# An antibody Fv against a bacterial ParE-like toxin domain-containing protein

The Fv covers a largely loop-built surface of its target, a bacterial ParE-like toxin domain-containing protein. The patch takes in the amino terminus and short pieces of helix and strand, mixing hydrophobic side chains with glutamate and lysines.

Target sequence: MKLVFTEKFKKDYKKLSPAIQRQTDKKLKFFAEKPFHTSFRIKKMQSKVGIYEASINMQYRFLFQIDGSTCILLRIGKHNILEK

Starting design: VH: EVQLQESGPSLVKPSQTLSLTCSVTGDSVATGLWSWIRKFPGNKLEYMGYISQSGSTYYHPSLKSRISITRDTSKNQHYLQLSSVTTEDTATYYCANFISSYWGEGTLVTVSA VL: DIVLTQSPATLSVTPGDSVSLSCRASQSIGQNLHWYQQKSHESPRLLIKYVSDLQSGIPSRFSGSGSGTDFTLSINSVETEDFGMYFCQQTYKEPLTFGGGTKLEIK

Predicted complex (target, then binder):
């Protein structure tokens, strides 16, 4: 699956600790290869149609959209950043 | 406009290898996830597997010993091979993308002596 | 493997009727449920992804609801072009599986 990184996602990513950045990199590689793995716990975002969230770990999640064969990465953070 | 088209033989003998080609226009097989799905007589659909952007594959466990999905990025094609076929492999075969928003037209393959 | 059970197997209706098609999962799949339509001699067509997100170009008379194990596709005021097969699919867990289908036919 092709991943496209938005400027907002890149800004969120830069605020993460180096440890979370490394986990994010590893998890996004895995997501591109096996998006159907249960560890991602994909669910819809209630506040916006066509936006989904997936897990990096127990605390950090990312928001994305699907456009054809492309996955557009919108945001990454803890619960409070994803509720905005 | 993304278009997918299956091609290959419509008749295959038992024990032979079924080989199909999916030709893609309007998108690249070098990116994304590209899959094969088949529909049996009686309207049962089976998700056979996919090839990922890195070239890694996922196969349905019941097919894992017999299936191969490959691609040629220079021709913008991906391929299905299913070995040791039986009459139970008679189905319409489709190629598709991730969360199958694009489907090929389908090709009926009959396995018969 | 996650089994998706669709009911009824066949639904006979008159154009203008409103209908609901059921899909039940053998275990919770959250919102990872998608709906496809297949008319005679055509390829399957994605109608709805993630329970209720309508694909571009699909008429608004189609809607979806549910979560966990119980899901519904609703068609408000069926049109003659809507007759055909309807399949649900889960993408929660590999192997990815489809339901057995519901045939929507004219009464």
């Amino acid at each position: 699956m092709k991943l496209v990184f938005t400027e907002k996602f890149k800004k969120d990513y830069k605020k993460l600790s180096p440890a979370i950045q490394r986990q994010t990199d590893k998890k996004l590689k895995f997501f591109a290869e096996k998006p159907f793995h249960t560890s991602f716990r994909i669910k819809k975002m209630q506040s916006k149609v066509g936006i989904y969230e997936a897990s990096i770990n127990m605390q950090y999640r990312f928001l994305f959209q699907i456009d054809g064969s492309t996955c557009i990465l919108l945001r990454i953070g803890k619960h409070n950043i994803l509720e905005k | 406009e993304v278009q997918l088209q299956e091609s290959g033989p419509s008749l295959v003998k038992p024990s032979q290898t079924l080989s199909l080609t999916c030709s893609v226009t309007g998108d690249s097989v070098a990116t994304g996830l590209w899959s094969w799905i088949r529909k049996f007589p009686g309207n049962k659909l089976e998700y056979m597997g996919y090839i990922s952007q890195s070239g890694s594959t996922y196969y349905h466990p019941s097919l894992k010993s017999r299936i191969s999905i490959t691609r040629d990025t220079s021709k913008n094609q991906h391929y299905l091979q299913l070995s040791s076929v039986t009459t139970e492999d008679t189905a319409t075969y489709y190629c598709a993308n991730f969360i199958s928003s694009y489907w090929g037209e389908g090709t009926l393959v009959t396995v018969s002596a | 493997d996650i089994v998706l059970t669709q009911s009824p197997a066949t639904l006979s209706v008159t154009p203008g009727d409103s209908v609901s098609l059921s899909c039940r999962a053998s275990q919770s799949i959250g919102q990872n449920l998608h709906w496809y339509q297949q008319k005679s001699h055509e390829s399957p067509r994605l109608l709805i992804k993630y329970v209720s997100d309508l694909q571009s170009g699909i008429p608004s008379r189609f809607s979806g609801s549910g979560s966990g194990t119980d899901f519904t596709l609703s068609i408000n005021s069926v049109e003659t072009e809507d007759f055909g097969m309807y399949f649900c699919q889960q993408t929660y867990k590999e192997p990815l599986t489809f339901g057995g289908g519901t045939k929507l036919e004219i009464k």

HC and LC mark the antibody's heavy and light chains, each numbered sequentially. Initially, the HC meets target Met1, Glu33 and Ser69, the LC meets target Lys34, Lys44 and Tyr52, and both rest against target Phe36. All structures and outcomes here are predictions of a structural model, plausible but untested by experiment. Each mutant is built on, and compared with, the best design so far.

## 1. HC Leu33 and Ser52

With tyrosine in place of HC Leu33 and glycine in place of HC Ser52, the mutant is predicted to bind far more weakly. The leucine lies against target Met1 and Pro35, and the serine hydrogen-bonds to target Glu33. The mutant cannot be placed reliably, but tyrosine may crowd its site, and glycine has no hydroxyl to offer.

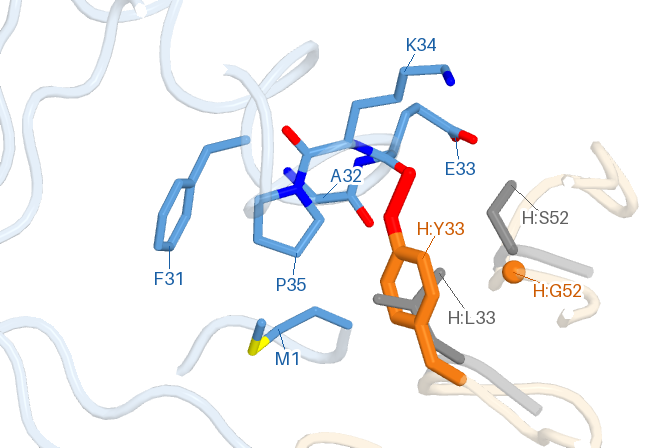
HC Tyr33 and Gly52 near target Met1, Glu33 and Pro35, with old side chains gray, new ones orange and target residues blue. These views use one predicted model apiece and draw its polar contacts as dashes; the description keeps to bonds found in a majority of the models.

## 2. HC Tyr50 and Ser54

Arginine in place of HC Tyr50, with alanine in place of HC Ser54, is strongly disfavored by the calculation. The tyrosine contacts target Phe36 and the backbone of target Glu33, which also accepts hydrogen bonds from the serine. No dependable structure emerges; the added charge or the missing hydroxyl could be responsible.

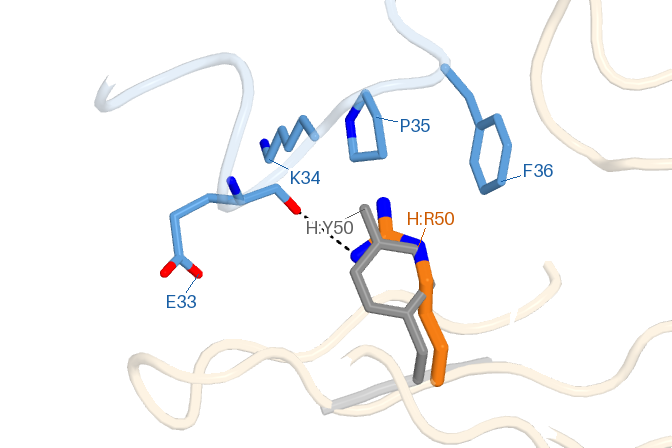
Arginine in place of HC Tyr50, beside target Glu33 through Phe36.

## 3. HC Tyr58 and LC Tyr50

With asparagine in place of HC Tyr58 and threonine in place of LC Tyr50, predicted binding is greatly reduced. The HC tyrosine only grazes target Lys34, whereas the LC tyrosine spreads across target Ile42, Lys44 and Tyr52. Threonine probably cannot cover that surface, although the mutant's geometry is uncertain.

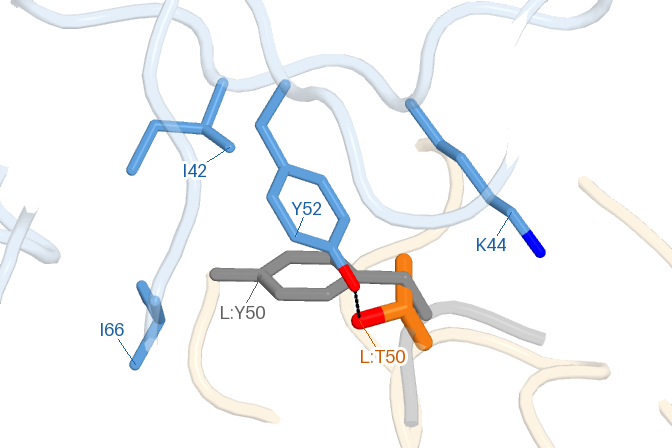
Threonine in place of LC Tyr50, among target Ile42, Lys44, Tyr52 and Ile66.

## 4. HC Phe98 and Ser101

Valine in place of HC Phe98 and threonine in place of HC Ser101 give a mutant predicted to bind more tightly, which becomes the best design so far. The phenylalanine reaches target Met1, Pro35, Phe36 and Ile66; valine keeps only Phe36. Threonine settles against target Gly68, which the serine merely brushes, and LC Tyr50 gains contact with target Ile66. These β-branched residues may seat CDR-H3 better, but their contributions cannot be separated.

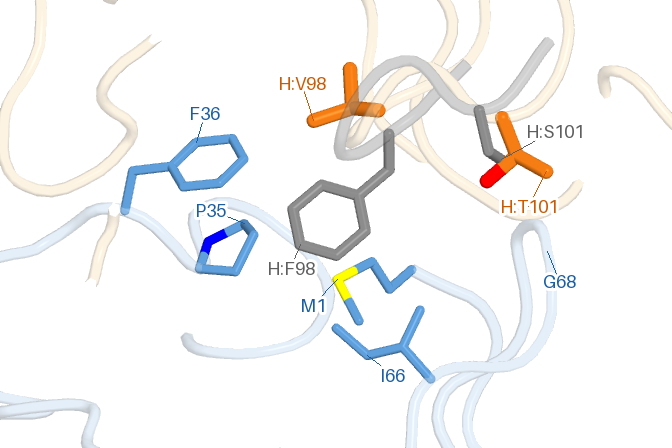
HC Val98 and Thr101 with target Met1, Pro35, Phe36, Ile66 and Gly68.

## 5. HC Tyr50 and Ser56

With glutamine in place of HC Tyr50 and glycine in place of HC Ser56, predicted binding is essentially unchanged, and neither substitution is kept. The tyrosine's contact with target Phe36 disappears, and both new residues only skim target Glu33. HC Asn97 gains target Ser69 while HC Leu33 loses target Met1. An aromatic ring at HC position 50 thus appears dispensable.

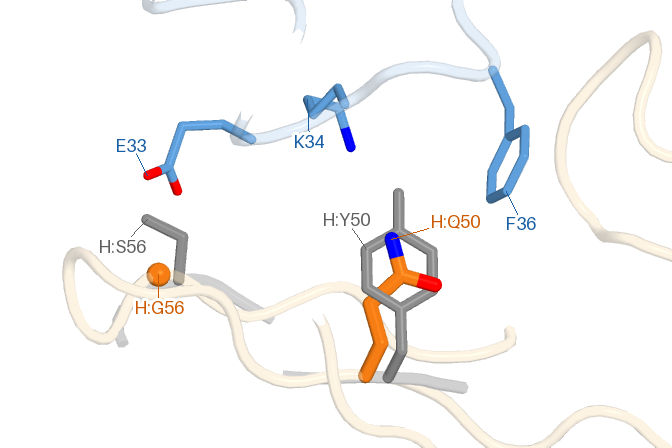
HC Gln50 and Gly56 near target Glu33, Lys34 and Phe36.

## 6. LC Ser52 and Thr91

Valine in place of LC Ser52, with aspartate in place of LC Thr91, is heavily disfavored by the calculation. The serine hydrogen-bonds to target Lys44, and the threonine rests on target Phe36. The new contacts are unresolved, but a valine side chain cannot make that bond, and a carboxylate probably suits the nonpolar ring poorly.

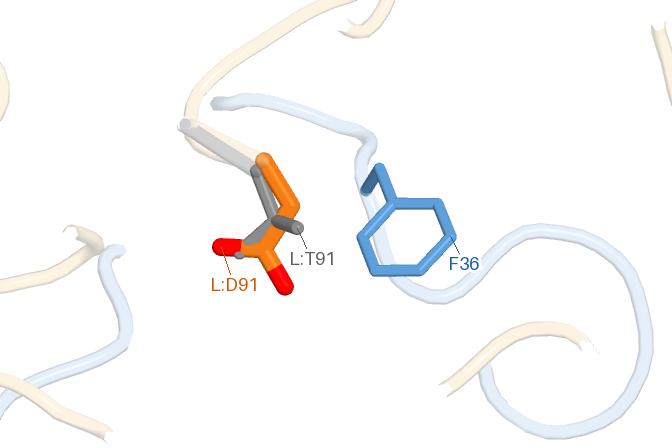
Aspartate in place of LC Thr91, by target Phe36, overlaid on the earlier pose.

## 7. HC Gly32 and Asn97

With tryptophan in place of HC Gly32 and leucine in place of HC Asn97, predicted binding falls sharply. Both original residues make only marginal contact. Tryptophan now covers target Met1, Ile66 and Ser69, and leucine also meets Ser69. However, HC Thr31 and Leu33 lose their packing at the target's amino terminus, and HC Ser54 loses its backbone bond to target Glu33. The added bulk seems to displace more valuable interactions.

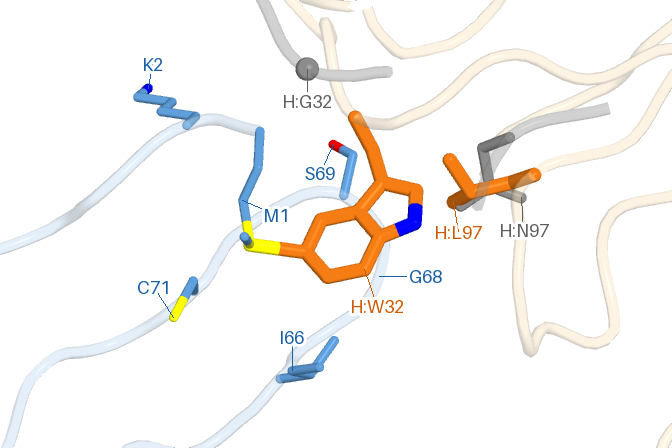
HC Trp32 and Leu97 with target Met1, Lys2, Ile66, Gly68 and Ser69.

## 8. HC Ser54 and LC Ser52

The mutant with valine in place of HC Ser54 and arginine in place of LC Ser52 is predicted to bind much more weakly. The serines hydrogen-bond to target Glu33 and Lys44, respectively; their replacements merely lean on those residues. Neighboring bonds from HC Ser52 and LC Tyr50 also vanish. New bonds at the target's amino terminus apparently cannot compensate for depriving charged residues of polar partners.

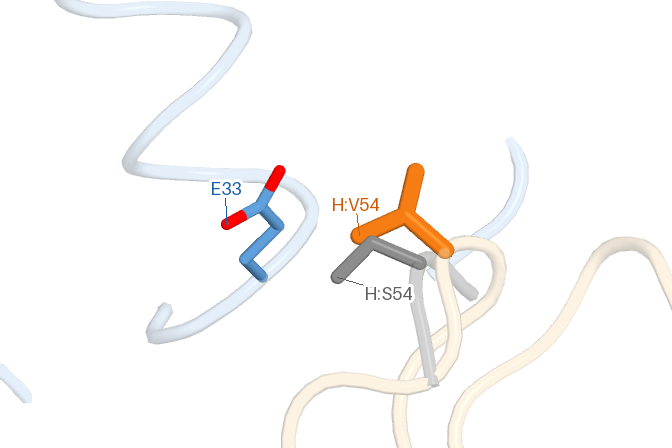
Valine in place of HC Ser54, beside target Glu33.

## 9. HC Gln53 and LC Glu94

Asparagine in place of HC Gln53, with glutamine in place of LC Glu94, greatly reduces predicted binding. HC position 53 touches the target lightly either way. The glutamate, however, forms a salt bridge with target Lys34, whereas neutral glutamine finds no stable partner. LC Tyr50 also loses hold of target Lys44 and Ile66. The lost charge is a plausible cause, though it is not tested alone.

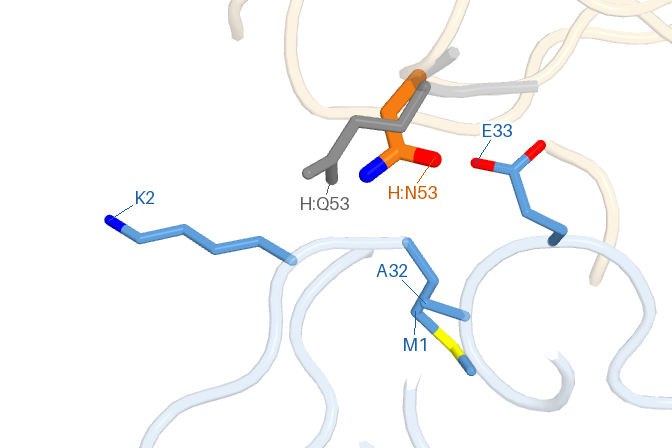
Asparagine in place of HC Gln53, near target Met1, Lys2, Ala32 and Glu33.

## 10. HC Tyr102 and LC Thr91

With aspartate in place of HC Tyr102 and serine in place of LC Thr91, predicted binding is improved, and both substitutions are carried forward. Aspartate gives up the tyrosine's contact with target Gly68, while serine, like threonine, sits against target Phe36. HC Thr31 and Gln53 gain hydrogen bonds to the backbone of target Met1, and HC Tyr58 closes on target Lys34, although some contacts with target Lys2, Lys44 and Ile66 are lost. The benefit may therefore come from a resettling of the interface.

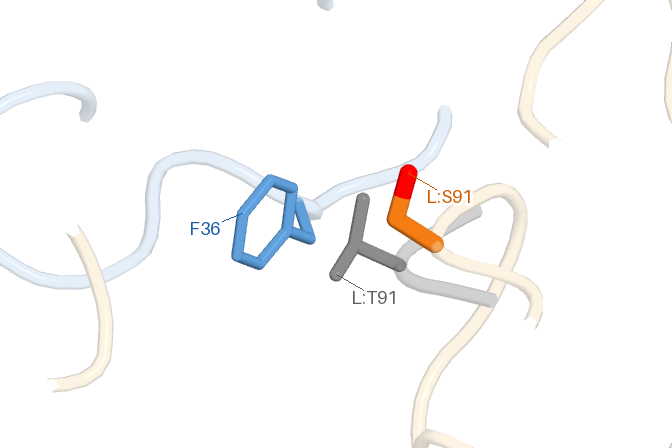
Serine in place of LC Thr91, beside target Phe36.

## 11. HC Leu33 and Ser52

Arginine in place of HC Leu33, with alanine in place of HC Ser52, is strongly disfavored by the calculation, which finds no trustworthy arrangement. Arginine would bring charge to the leucine's nonpolar site on target Met1 and Pro35, and alanine lacks the hydroxyl that engages target Glu33. As in mutant 1, either change could matter.

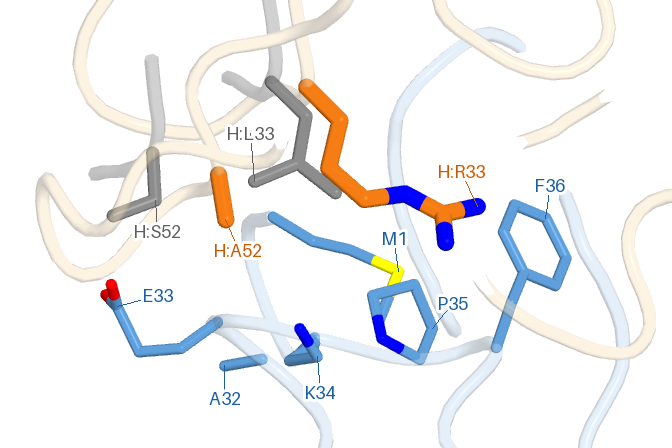
HC Arg33 and Ala52 near target Met1, Glu33 and Pro35, overlaid on the earlier pose.

## 12. LC Ser91 and Leu96

With glycine in place of both LC Ser91 and LC Leu96, the Fv is predicted to bind far more weakly. Both original side chains line the site for target Phe36. Removing them probably leaves the ring unsupported and loosens CDR-L3, though the mutant has no reliable structure to confirm this.

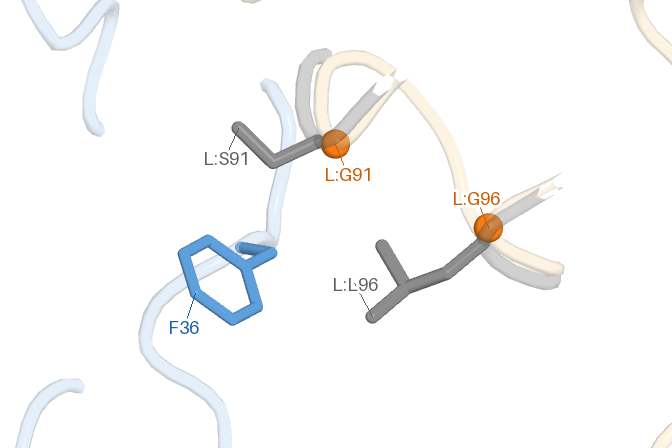
LC Gly91 and Gly96 around target Phe36, overlaid on the earlier pose.

## 13. HC Tyr50 and Ser52

Aspartate in place of HC Tyr50, with glycine in place of HC Ser52, sharply reduces predicted binding. HC position 50 makes only glancing contact before and after, but glycine forfeits the serine's hydrogen bond to target Glu33. HC Gln53 gains a backbone bond there, while contacts with target Met1, Lys34 and Lys44 are lost. The missing hydroxyl and repulsion between neighboring carboxylates are both credible explanations.

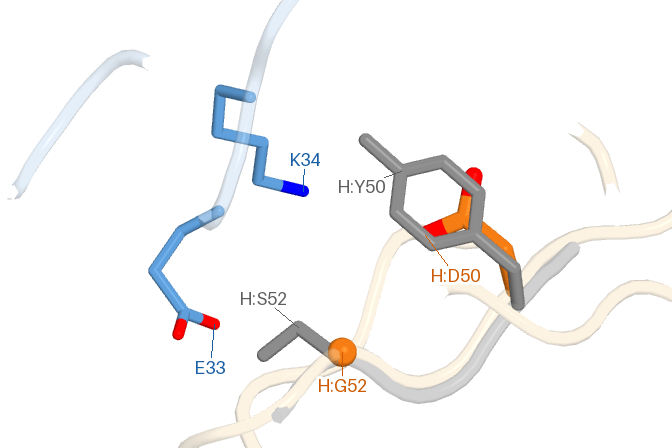
HC Asp50 and Gly52 near target Glu33 and Lys34.

## 14. HC Ser54 and LC Asn32

With asparagine in place of HC Ser54 and aspartate in place of LC Asn32, the mutant is heavily disfavored by the calculation. The serine bonds to target Glu33 through backbone and side chain, whereas LC Asn32 now hardly reaches target Ile42. The new geometry is undetermined; a longer amide may fit the glutamate poorly, or the added charge may be costly.

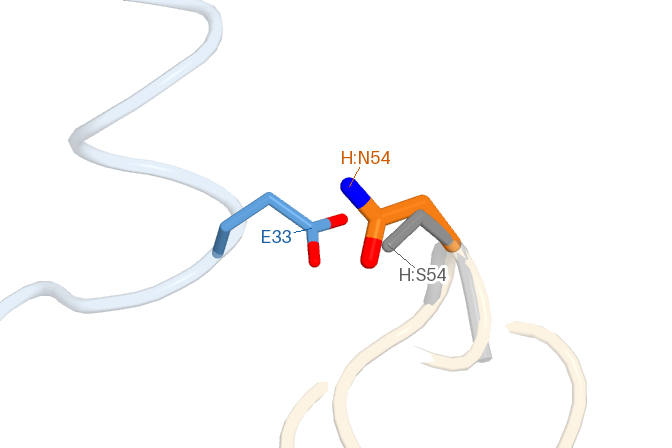
Asparagine in place of HC Ser54, by target Glu33, overlaid on the earlier pose.

## 15. HC Thr31 and Ser56

With phenylalanine in place of HC Thr31 and aspartate in place of HC Ser56, predicted binding is much reduced, and no clear binding mode emerges. The threonine's backbone pairs with that of target Met1 and Lys2, and the serine lies at the edge of target Glu33. Phenylalanine might disturb the pairing, while aspartate might repel the glutamate.

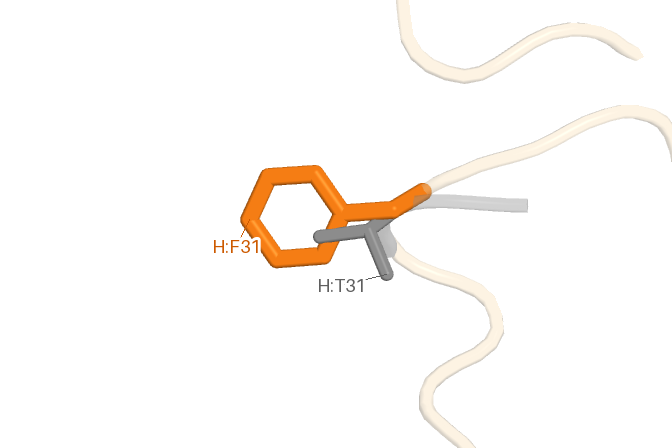
Phenylalanine in place of HC Thr31, overlaid on the earlier pose, with no target residue near enough to draw.

## 16. LC Ser91 and Tyr92

Lysine in place of LC Ser91 and valine in place of LC Tyr92 yield a mutant predicted to bind more weakly. Lysine preserves the contact with target Phe36, and valine, like tyrosine, only brushes target Phe36 and Thr38. These local contacts do not explain the decline, although LC Gln31 loses its packing against target Lys44, and LC Lys93 against target Thr38.

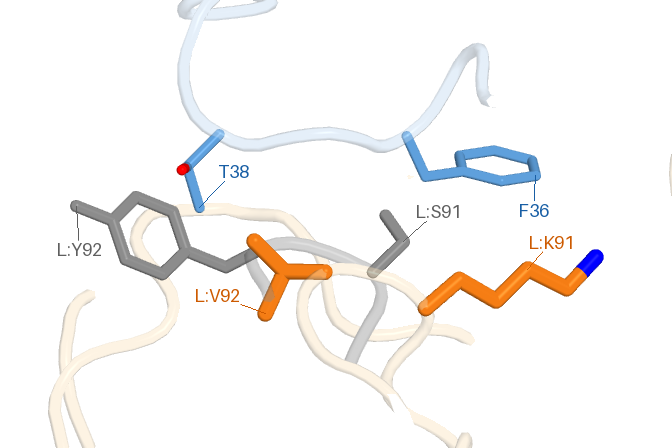
LC Lys91 and Val92 near target Phe36 and Thr38.

## 17. LC Asn32 and Ser91

Lysine in place of LC Asn32, with threonine in place of LC Ser91, is strongly disfavored by the calculation. The asparagine skirts target Ile42 and the serine meets target Phe36; the mutant's contacts cannot be assigned. Because earlier designs accommodate this threonine, lysine is the likelier cause, perhaps through its length or its charge near target Arg41.

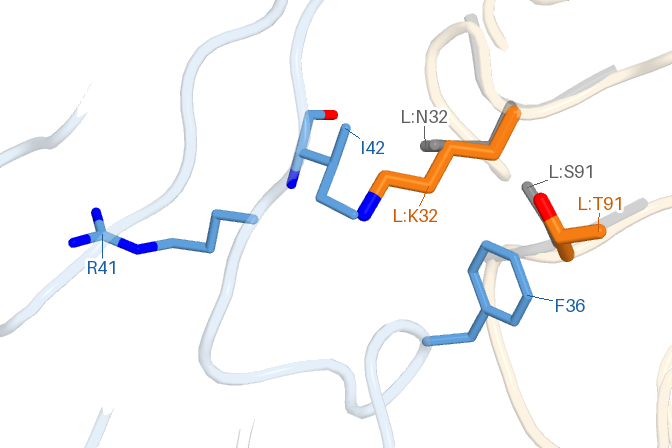
LC Lys32 and Thr91 near target Phe36, Arg41 and Ile42, overlaid on the earlier pose.

## What the target asks of a binder

The best design overall is mutant 10, which carries HC Val98, Thr101 and Asp102 with LC Ser91. Its interface is modelled with confidence, and it is predicted to bind far more tightly than the starting design.

Final design: VH: EVQLQESGPSLVKPSQTLSLTCSVTGDSVATGLWSWIRKFPGNKLEYMGYISQSGSTYYHPSLKSRISITRDTSKNQHYLQLSSVTTEDTATYYCANVISTDWGEGTLVTVSA VL: DIVLTQSPATLSVTPGDSVSLSCRASQSIGQNLHWYQQKSHESPRLLIKYVSDLQSGIPSRFSGSGSGTDFTLSINSVETEDFGMYFCQQSYKEPLTFGGGTKLEIK

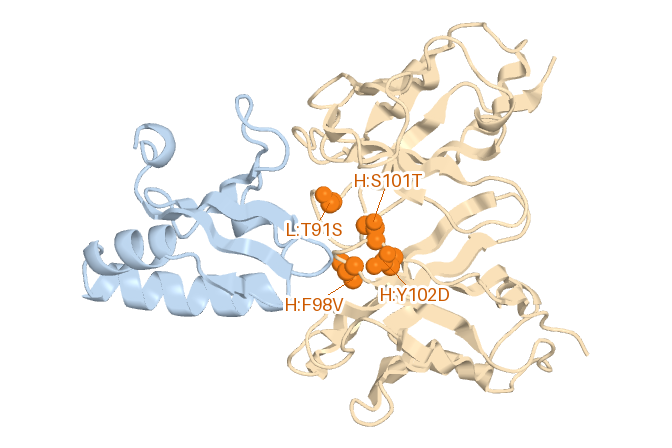
The final complex, with the target pale blue, the binder pale orange and side chains that differ from the start as orange spheres.

The predictions favor matched polar partners for the target's charges: serines at HC 52 and 54 for Glu33, glutamate at LC 94 for Lys34, and LC Ser52 and Asp53 for Lys44. They favor HC Leu33 against target Met1 and Pro35, backbone pairing from HC Thr31, and the broad ring of LC Tyr50 over target Ile42, Lys44 and Tyr52. Target Phe36 is best served by compact, uncharged residues at HC 98 and LC 91 beside LC Leu96, while HC Ile99 covers target Met1, Ile66 and Ser69.

Because substitutions come in pairs, these individual preferences remain inferences. The aromatic rings at HC 50, 98 and 102 appear expendable. The predictions disfavor bulk at HC 31 to 33, new charges near target Glu33, Phe36 or Ile42, glycines around target Phe36, and loss of the hydroxyls that hold target Glu33.